Variants of a minibinder against a BamE domain-containing protein

The starting design was a 73-residue minibinder with two helices joined by a loop. It lay along the helical N-terminal region of its target, an outer membrane protein assembly factor BamE domain-containing protein.

Target sequence: MHPLLRKVSVVATCLLGFALAGCDMQSISELQPGISTEADVRARFGEPARIWPEADGASTFEYNRQPEGHVNYMITIAAGGTMTALTQVLTPENFARVQPGMDQQAVRRLLGQPARKVTYDPSRETDWDWKWLDGPTRAMIFTATFGTDGKLRRAGSREDVPQGG

Starting sequence: NPYDHLSKAERERLADEKINLAEAMFAEKWNIYNAMHKNMGKNIKEYKKLFRKFMKLLKKAIPIFMQAIMLLA

Modelled complex:
Amino acid sequence: MHPLLRKVSVVATCLLGFALAGCDMQSISELQPGISTEADVRARFGEPARIWPEADGASTFEYNRQPEGHVNYMITIAAGGTMTALTQVLTPENFARVQPGMDQQAVRRLLGQPARKVTYDPSRETDWDWKWLDGPTRAMIFTATFGTDGKLRRAGSREDVPQGG
Amino acid sequence: NPYDHLSKAERERLADEKINLAEAMFAEKWNIYNAMHKNMGKNIKEYKKLFRKFMKLLKKAIPIFMQAIMLLA
């Protein structure tokens, strides 16, 4: 692939990702912590992919923008019905919390649904891949690898390079 | 195509210059983007300020990138 065409593809992919994220950025700007309600969150973000119960009676709503985007969101609704937290979870800080021995549910609670799940032969290890940004034009893949026992064996990131000719 | 008067080599050189300029503008925006993520769901006034700055910079970068696409078409 011509080097200039590779540059164009990377920049175009990042611009598309920013355009897709633009609607979420606007919705986030309209949600006030401690004031906005669960209904306001659902009106702006839609139905969550999963609702995680919290020990204090709060609920955390999972919003996945994989595989098309480079983000996933977790939004916490207090027991009283107001939003108290909104986080983009695909960050180096959260990736650092992913530790060997964690099960798949624990990893999903941290990062949301991956873009892709693949089981390899002959190892029978399962990779979960998330797309994220480590720079304005630096698209990355974070991979969590689980053994046959469903426990995390390893995790790490690589650059998400376009398929060239 | 407004660039039909240029040779292929000149169009590629100019396209590379415009892509590099757009990339540099995105680097400046990256600090704003990260600060938006730190303020989302917390400091909404600061988030709104950062969002306006981010969109302003994005709006400046898009036409430059579109010129590069037209140069390569």

Both binder helices met a largely nonpolar run of target residues, including L4, V8, V11, L15, F18 and M25. The binder's loop reached the target strands around Y73 and L86, and its W30 rested against target residues L133 to P136. All structures and outcomes were computed rather than measured, with each effect judged from a predicted interface.

In round 1, G41V made the predicted hold on the target far looser than that of the starting design, which remained the current lead. The loop glycine had grazed target P33, T84 and L86, whereas the variant could not be placed reliably. A side chain branched so near the backbone may have suited this turn poorly.

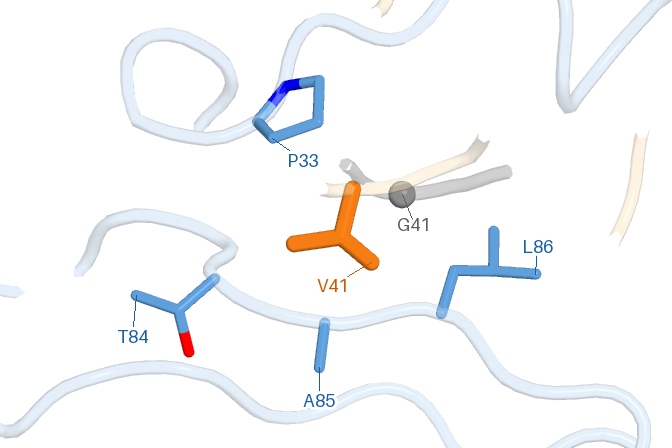
G41V near target P33, T84, A85 and L86, with the old residue in gray, the new in orange and the target's in blue. The close-ups each come from a single predicted structure, whose polar contacts are dashed; the text follows the consensus of the predictions, so the two can differ.

With H37E in round 2, the binder was predicted to bind more tightly, and this variant became the current lead. The histidine in the first helix had only brushed target Q88. Glutamate lay against it and formed a hydrogen bond, which plausibly outweighed the loss of one between binder Y47 and the backbone of target M25.

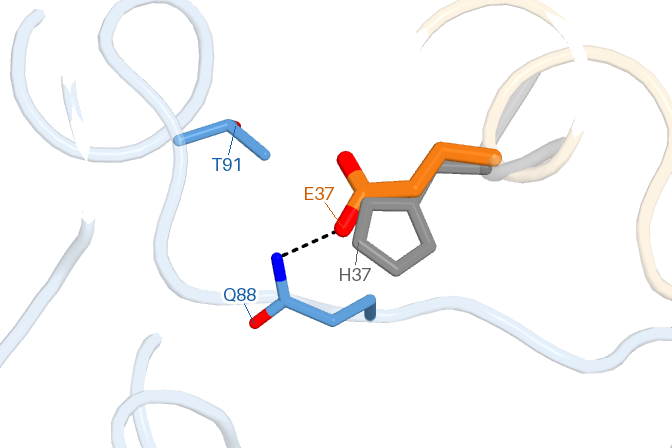
H37E beside target Q88 and T91.

Round 3 combined I19L+Y33Q, and predicted affinity improved, so both first-helix changes were carried forward. Leucine kept the isoleucine's contacts with target L4, K7 and V8 and added V11, while glutamine met target M25 as tyrosine had. Binder F26 and K29 also gained contact with target C14 and F18, respectively. Neither change could be credited alone.

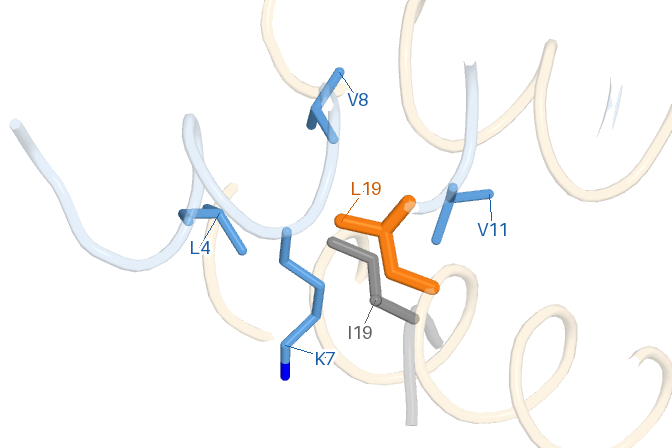
I19L among target L4, K7, V8 and V11.

For modelled binding, G41D in round 4 was neutral and was not kept. Aspartate reached target A85 and hydrogen-bonded to the backbone of L86. Elsewhere, binder Y47 regained its hydrogen bond and L72 left target L4. The loop thus had room for a side chain, suggesting that valine's shape or hydrophobicity had been the difficulty.

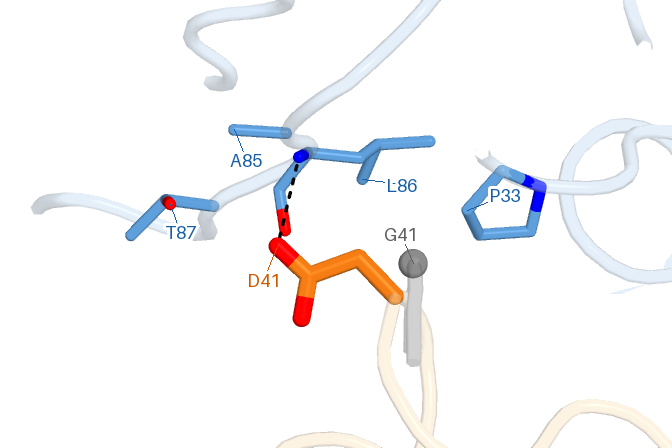
G41D near target P33, A85, L86 and T87.

Against the current lead, I44Q in round 5 gave a predicted hold neither firmer nor looser, and was set aside. The isoleucine, early in the second helix, had touched target S29. Glutamine instead met target Q32 and P33 and hydrogen-bonded to the backbones of I28 and L31, perhaps only repaying the cost of displacing water.

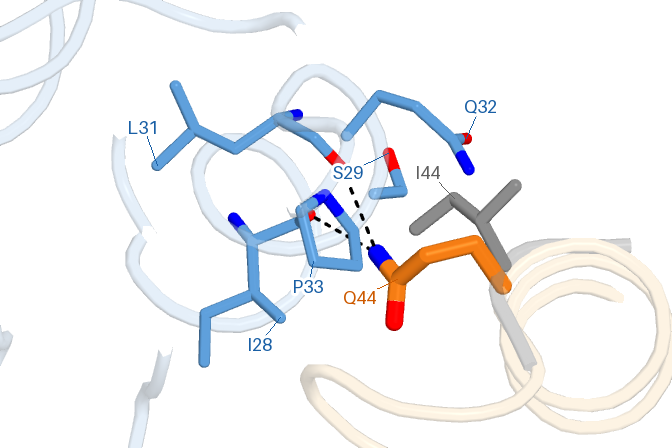
I44Q with target I28, S29, L31, Q32 and P33.

Once L19E was introduced in round 6, the binder was expected to bind far more loosely, and leucine was retained. It had nestled among target L4, K7, V8 and V11, while the glutamate variant yielded no dependable arrangement. Burying a charge in this mostly nonpolar patch was the likely penalty, despite the nearby lysine.

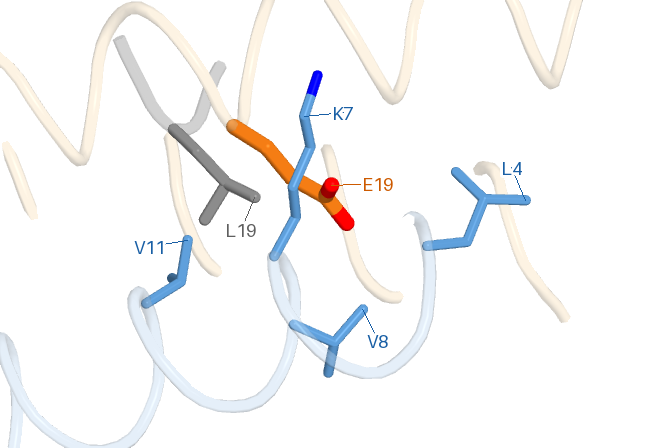
L19E among target L4, K7, V8 and V11.

Computed affinity after L72A in round 7 was essentially unchanged, and the current lead stood. Shortening this leucine near the binder's C-terminus removed most of its contact with target L4. Binder A15 met L4 as D16 moved off it, which may have kept that residue adequately covered.

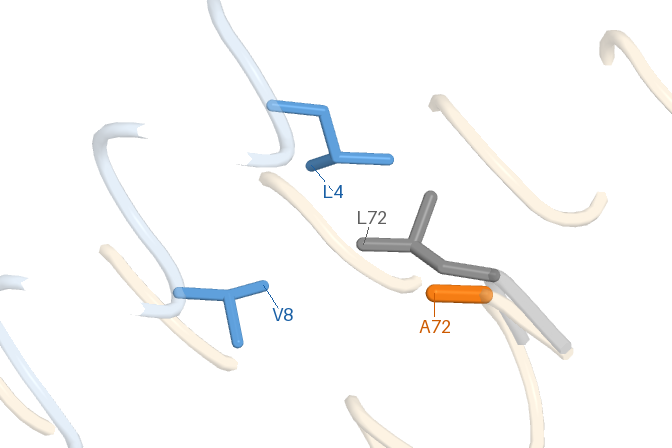
L72A beside target L4 and V8.

In round 8, F65L was neutral for predicted binding and was not adopted. The second-helix phenylalanine had spanned target V8, V11, A12 and L15, and leucine kept all but V8. A smaller hydrophobic side chain apparently sufficed.

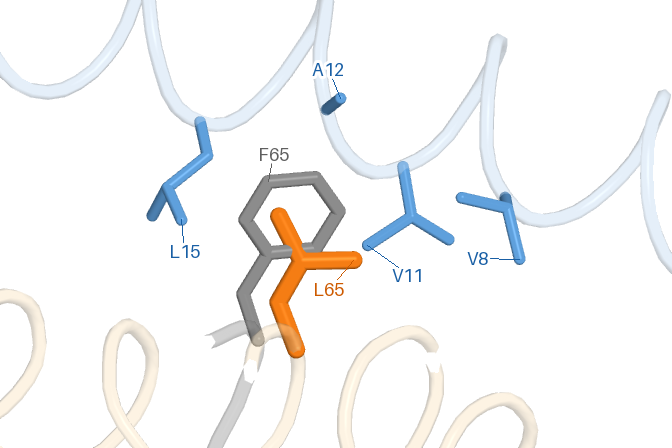
F65L facing target V8, V11, A12 and L15.

The W30H variant of round 9 had about the same modelled hold as the current lead and did not replace it. Histidine stayed on target G135 and P136 but gave up the tryptophan's reach to L133 and D134, suggesting that those outer contacts contributed little.

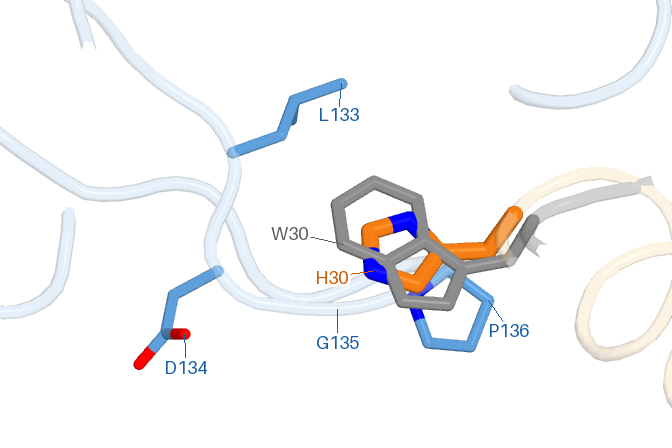
W30H against target L133, D134, G135 and P136.

With F51R in round 10, the binder was predicted to bind much as before, so phenylalanine stayed. Arginine preserved the second helix's contacts with target M25 and Q26 and added a hydrogen bond to Q26, while binder Q33 lost touch with M25. Its long aliphatic stem probably stood in for the ring.

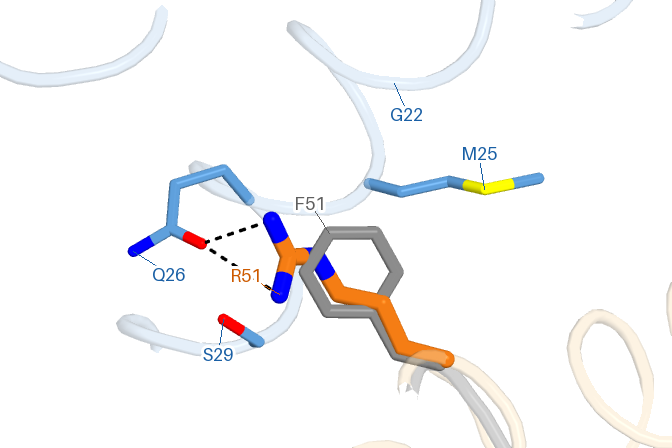
F51R with target G22, M25, Q26 and S29.

Predicted affinity fell after W30Y+F51A in round 11, and the pair was dropped. Tyrosine lost target L133 but hydrogen-bonded to the backbone of G135. Alanine left target Q26 and scarcely reached M25, which also lost binder Q33 while gaining M55. Thinner packing around M25 was a plausible cause, although neither change was tested alone.

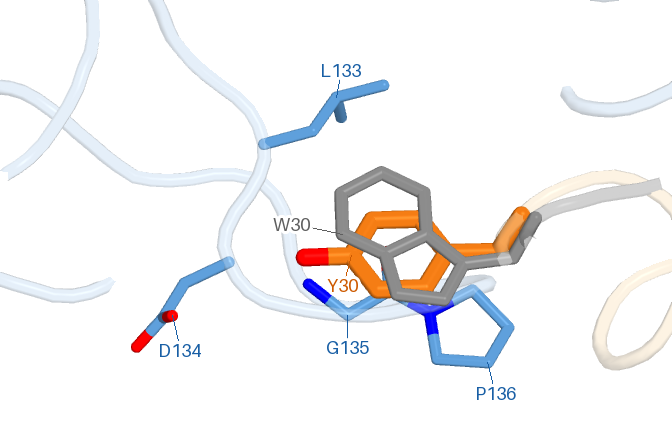
W30Y against target L133, D134, G135 and P136.

In round 12, K29L was beneficial for predicted binding and entered the current lead. Both side chains leaned on target F18 from the first helix, so the contacts alone did not explain the gain. Leucine may have offered the ring a better nonpolar surface without a charge beside it.

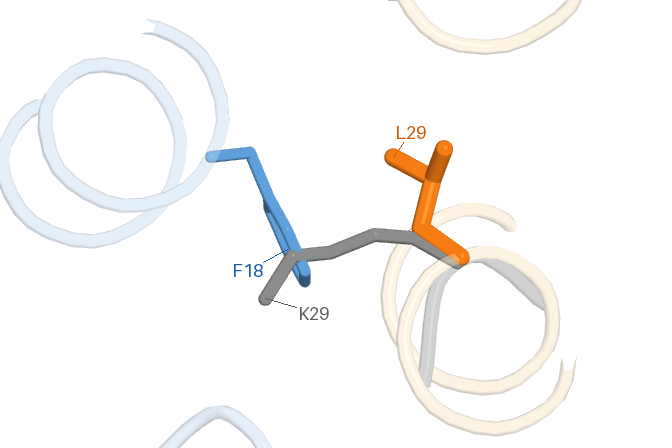
K29L beside target F18.

Relative to that lead, F54I in round 13 made the computed hold far looser and was rejected. The second-helix phenylalanine had pressed against target F18 and M25, both of which isoleucine hardly reached. Binder L19 also lost target V11. The length and flat face of the ring seemed necessary to bridge F18 and M25.

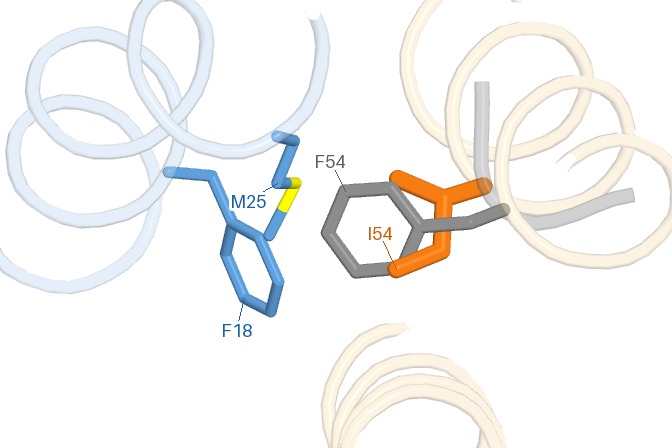
F54I with target F18 and M25.

With Q33L in round 14, the binder was predicted to bind more loosely, and glutamine was kept. It had rested on target M25, which leucine only skimmed. Greater hydrophobicity apparently could not make up for the poorer reach of the branched side chain.

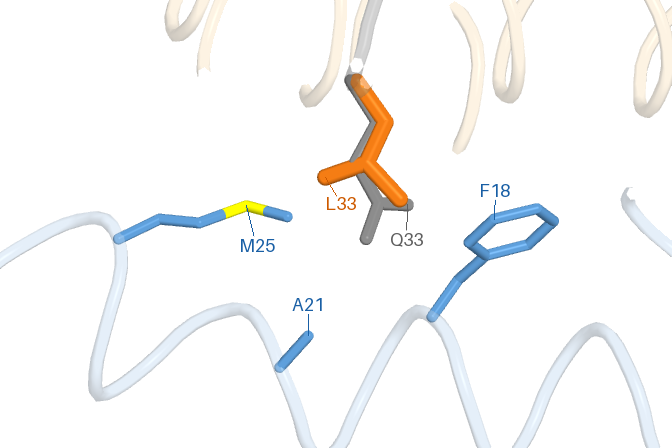
Q33L near target F18, A21 and M25.

Modelled affinity improved after F26I in round 15, and the change was carried forward. Isoleucine met the same target residues as phenylalanine: V11, C14, L15, F18 and P136. Binder W30 and Q33 newly reached target F18, and M40 reached target Y73, so the smaller side chain may have let the first helix settle more closely.

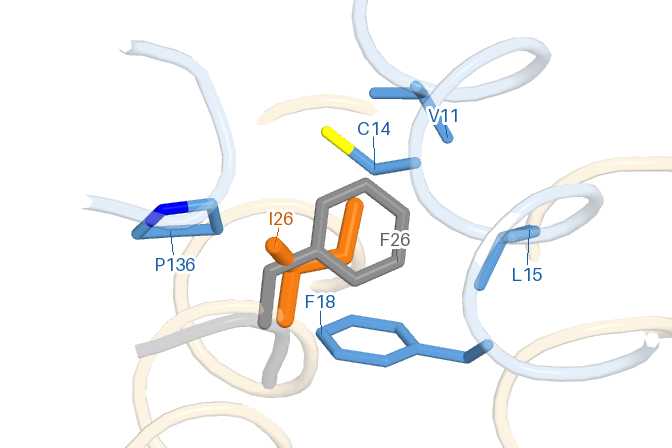
F26I among target V11, C14, L15, F18 and P136.

In round 16, A22F+I26F was strongly detrimental to predicted binding and was discarded. Where alanine had grazed target V11, the new F22 covered V11 and L15, while the restored F26 exchanged V11 for T137. Binder L58 lost target F18 and A19. Undoing the previous gain probably cost something, and the neighboring rings may have crowded the interface, but A22F was not tested alone.

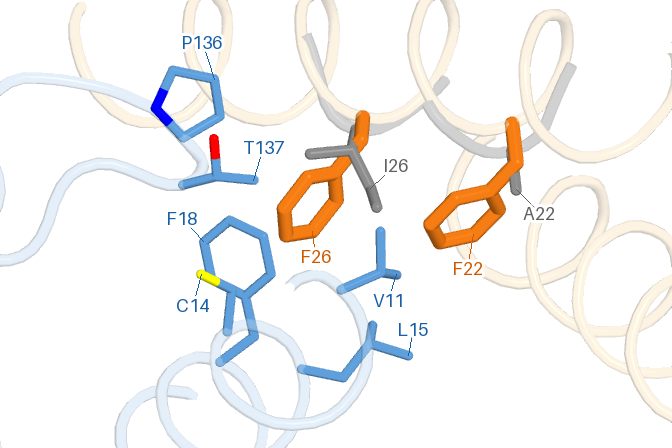
A22F+I26F with target V11, C14, L15, F18, P136 and T137.

D16A in round 17 left the predicted hold neither firmer nor looser, and the current lead was retained. Alanine gave up the aspartate's salt bridge to target K7 and most of its contact with L4. Binder E23 paired with K7 instead, possibly compensating.

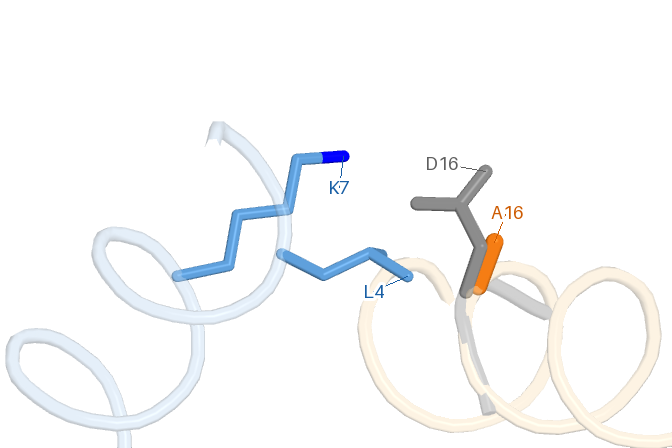
D16A beside target L4 and K7.

With I62A in round 18, the binder was expected to bind about as before, and the change was not kept. The second-helix isoleucine had only just reached target L15, and alanine made no consistent contact, as befitted a peripheral position.

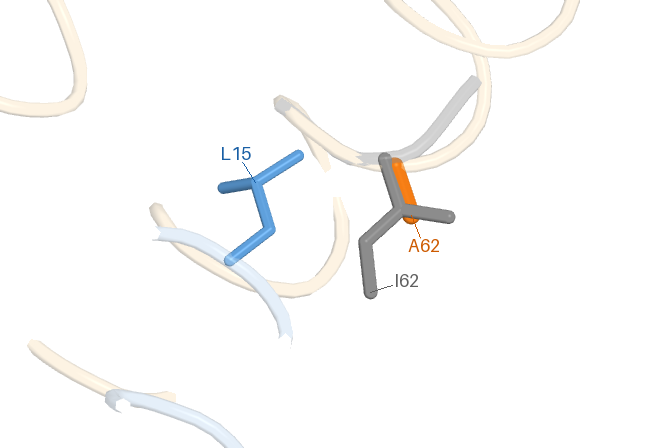
I62A near target L15.

The best design overall was the lead from round 15, carrying I19L+F26I+K29L+Y33Q+H37E. It was predicted to bind far better than the start, with a confidently modelled interface.

Final sequence: NPYDHLSKAERERLADEKLNLAEAMIAELWNIQNAMEKNMGKNIKEYKKLFRKFMKLLKKAIPIFMQAIMLLA

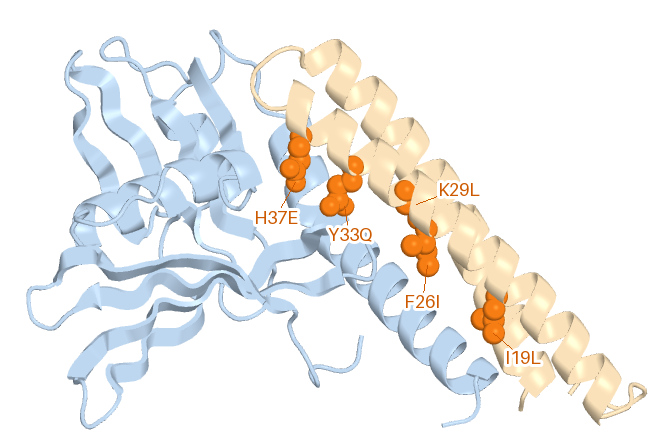
The final complex, with the target in pale blue, the binder in pale orange and the side chains that differ from the start as orange spheres.

Overall, the predictions favored a closely fitted nonpolar face along the target's helical region. On the binder, this meant leucine at 19 by target V8, isoleucine rather than phenylalanine at 26, leucine at 29 on target F18, and phenylalanine at 54 across target F18 and M25. Polar side chains were favored at 33, where glutamine reached the same pair, and at 37, where glutamate hydrogen-bonded to target Q88. Binder positions 16, 30, 44, 51, 62, 65 and 72 each tolerated the single change tried, and extra hydrogen bonds did not reliably help. The predictions argued against a negative charge at 19, valine at 41, leucine at 33 and isoleucine at 54, as well as against phenylalanines at both 22 and 26, or tyrosine at 30 together with alanine at 51.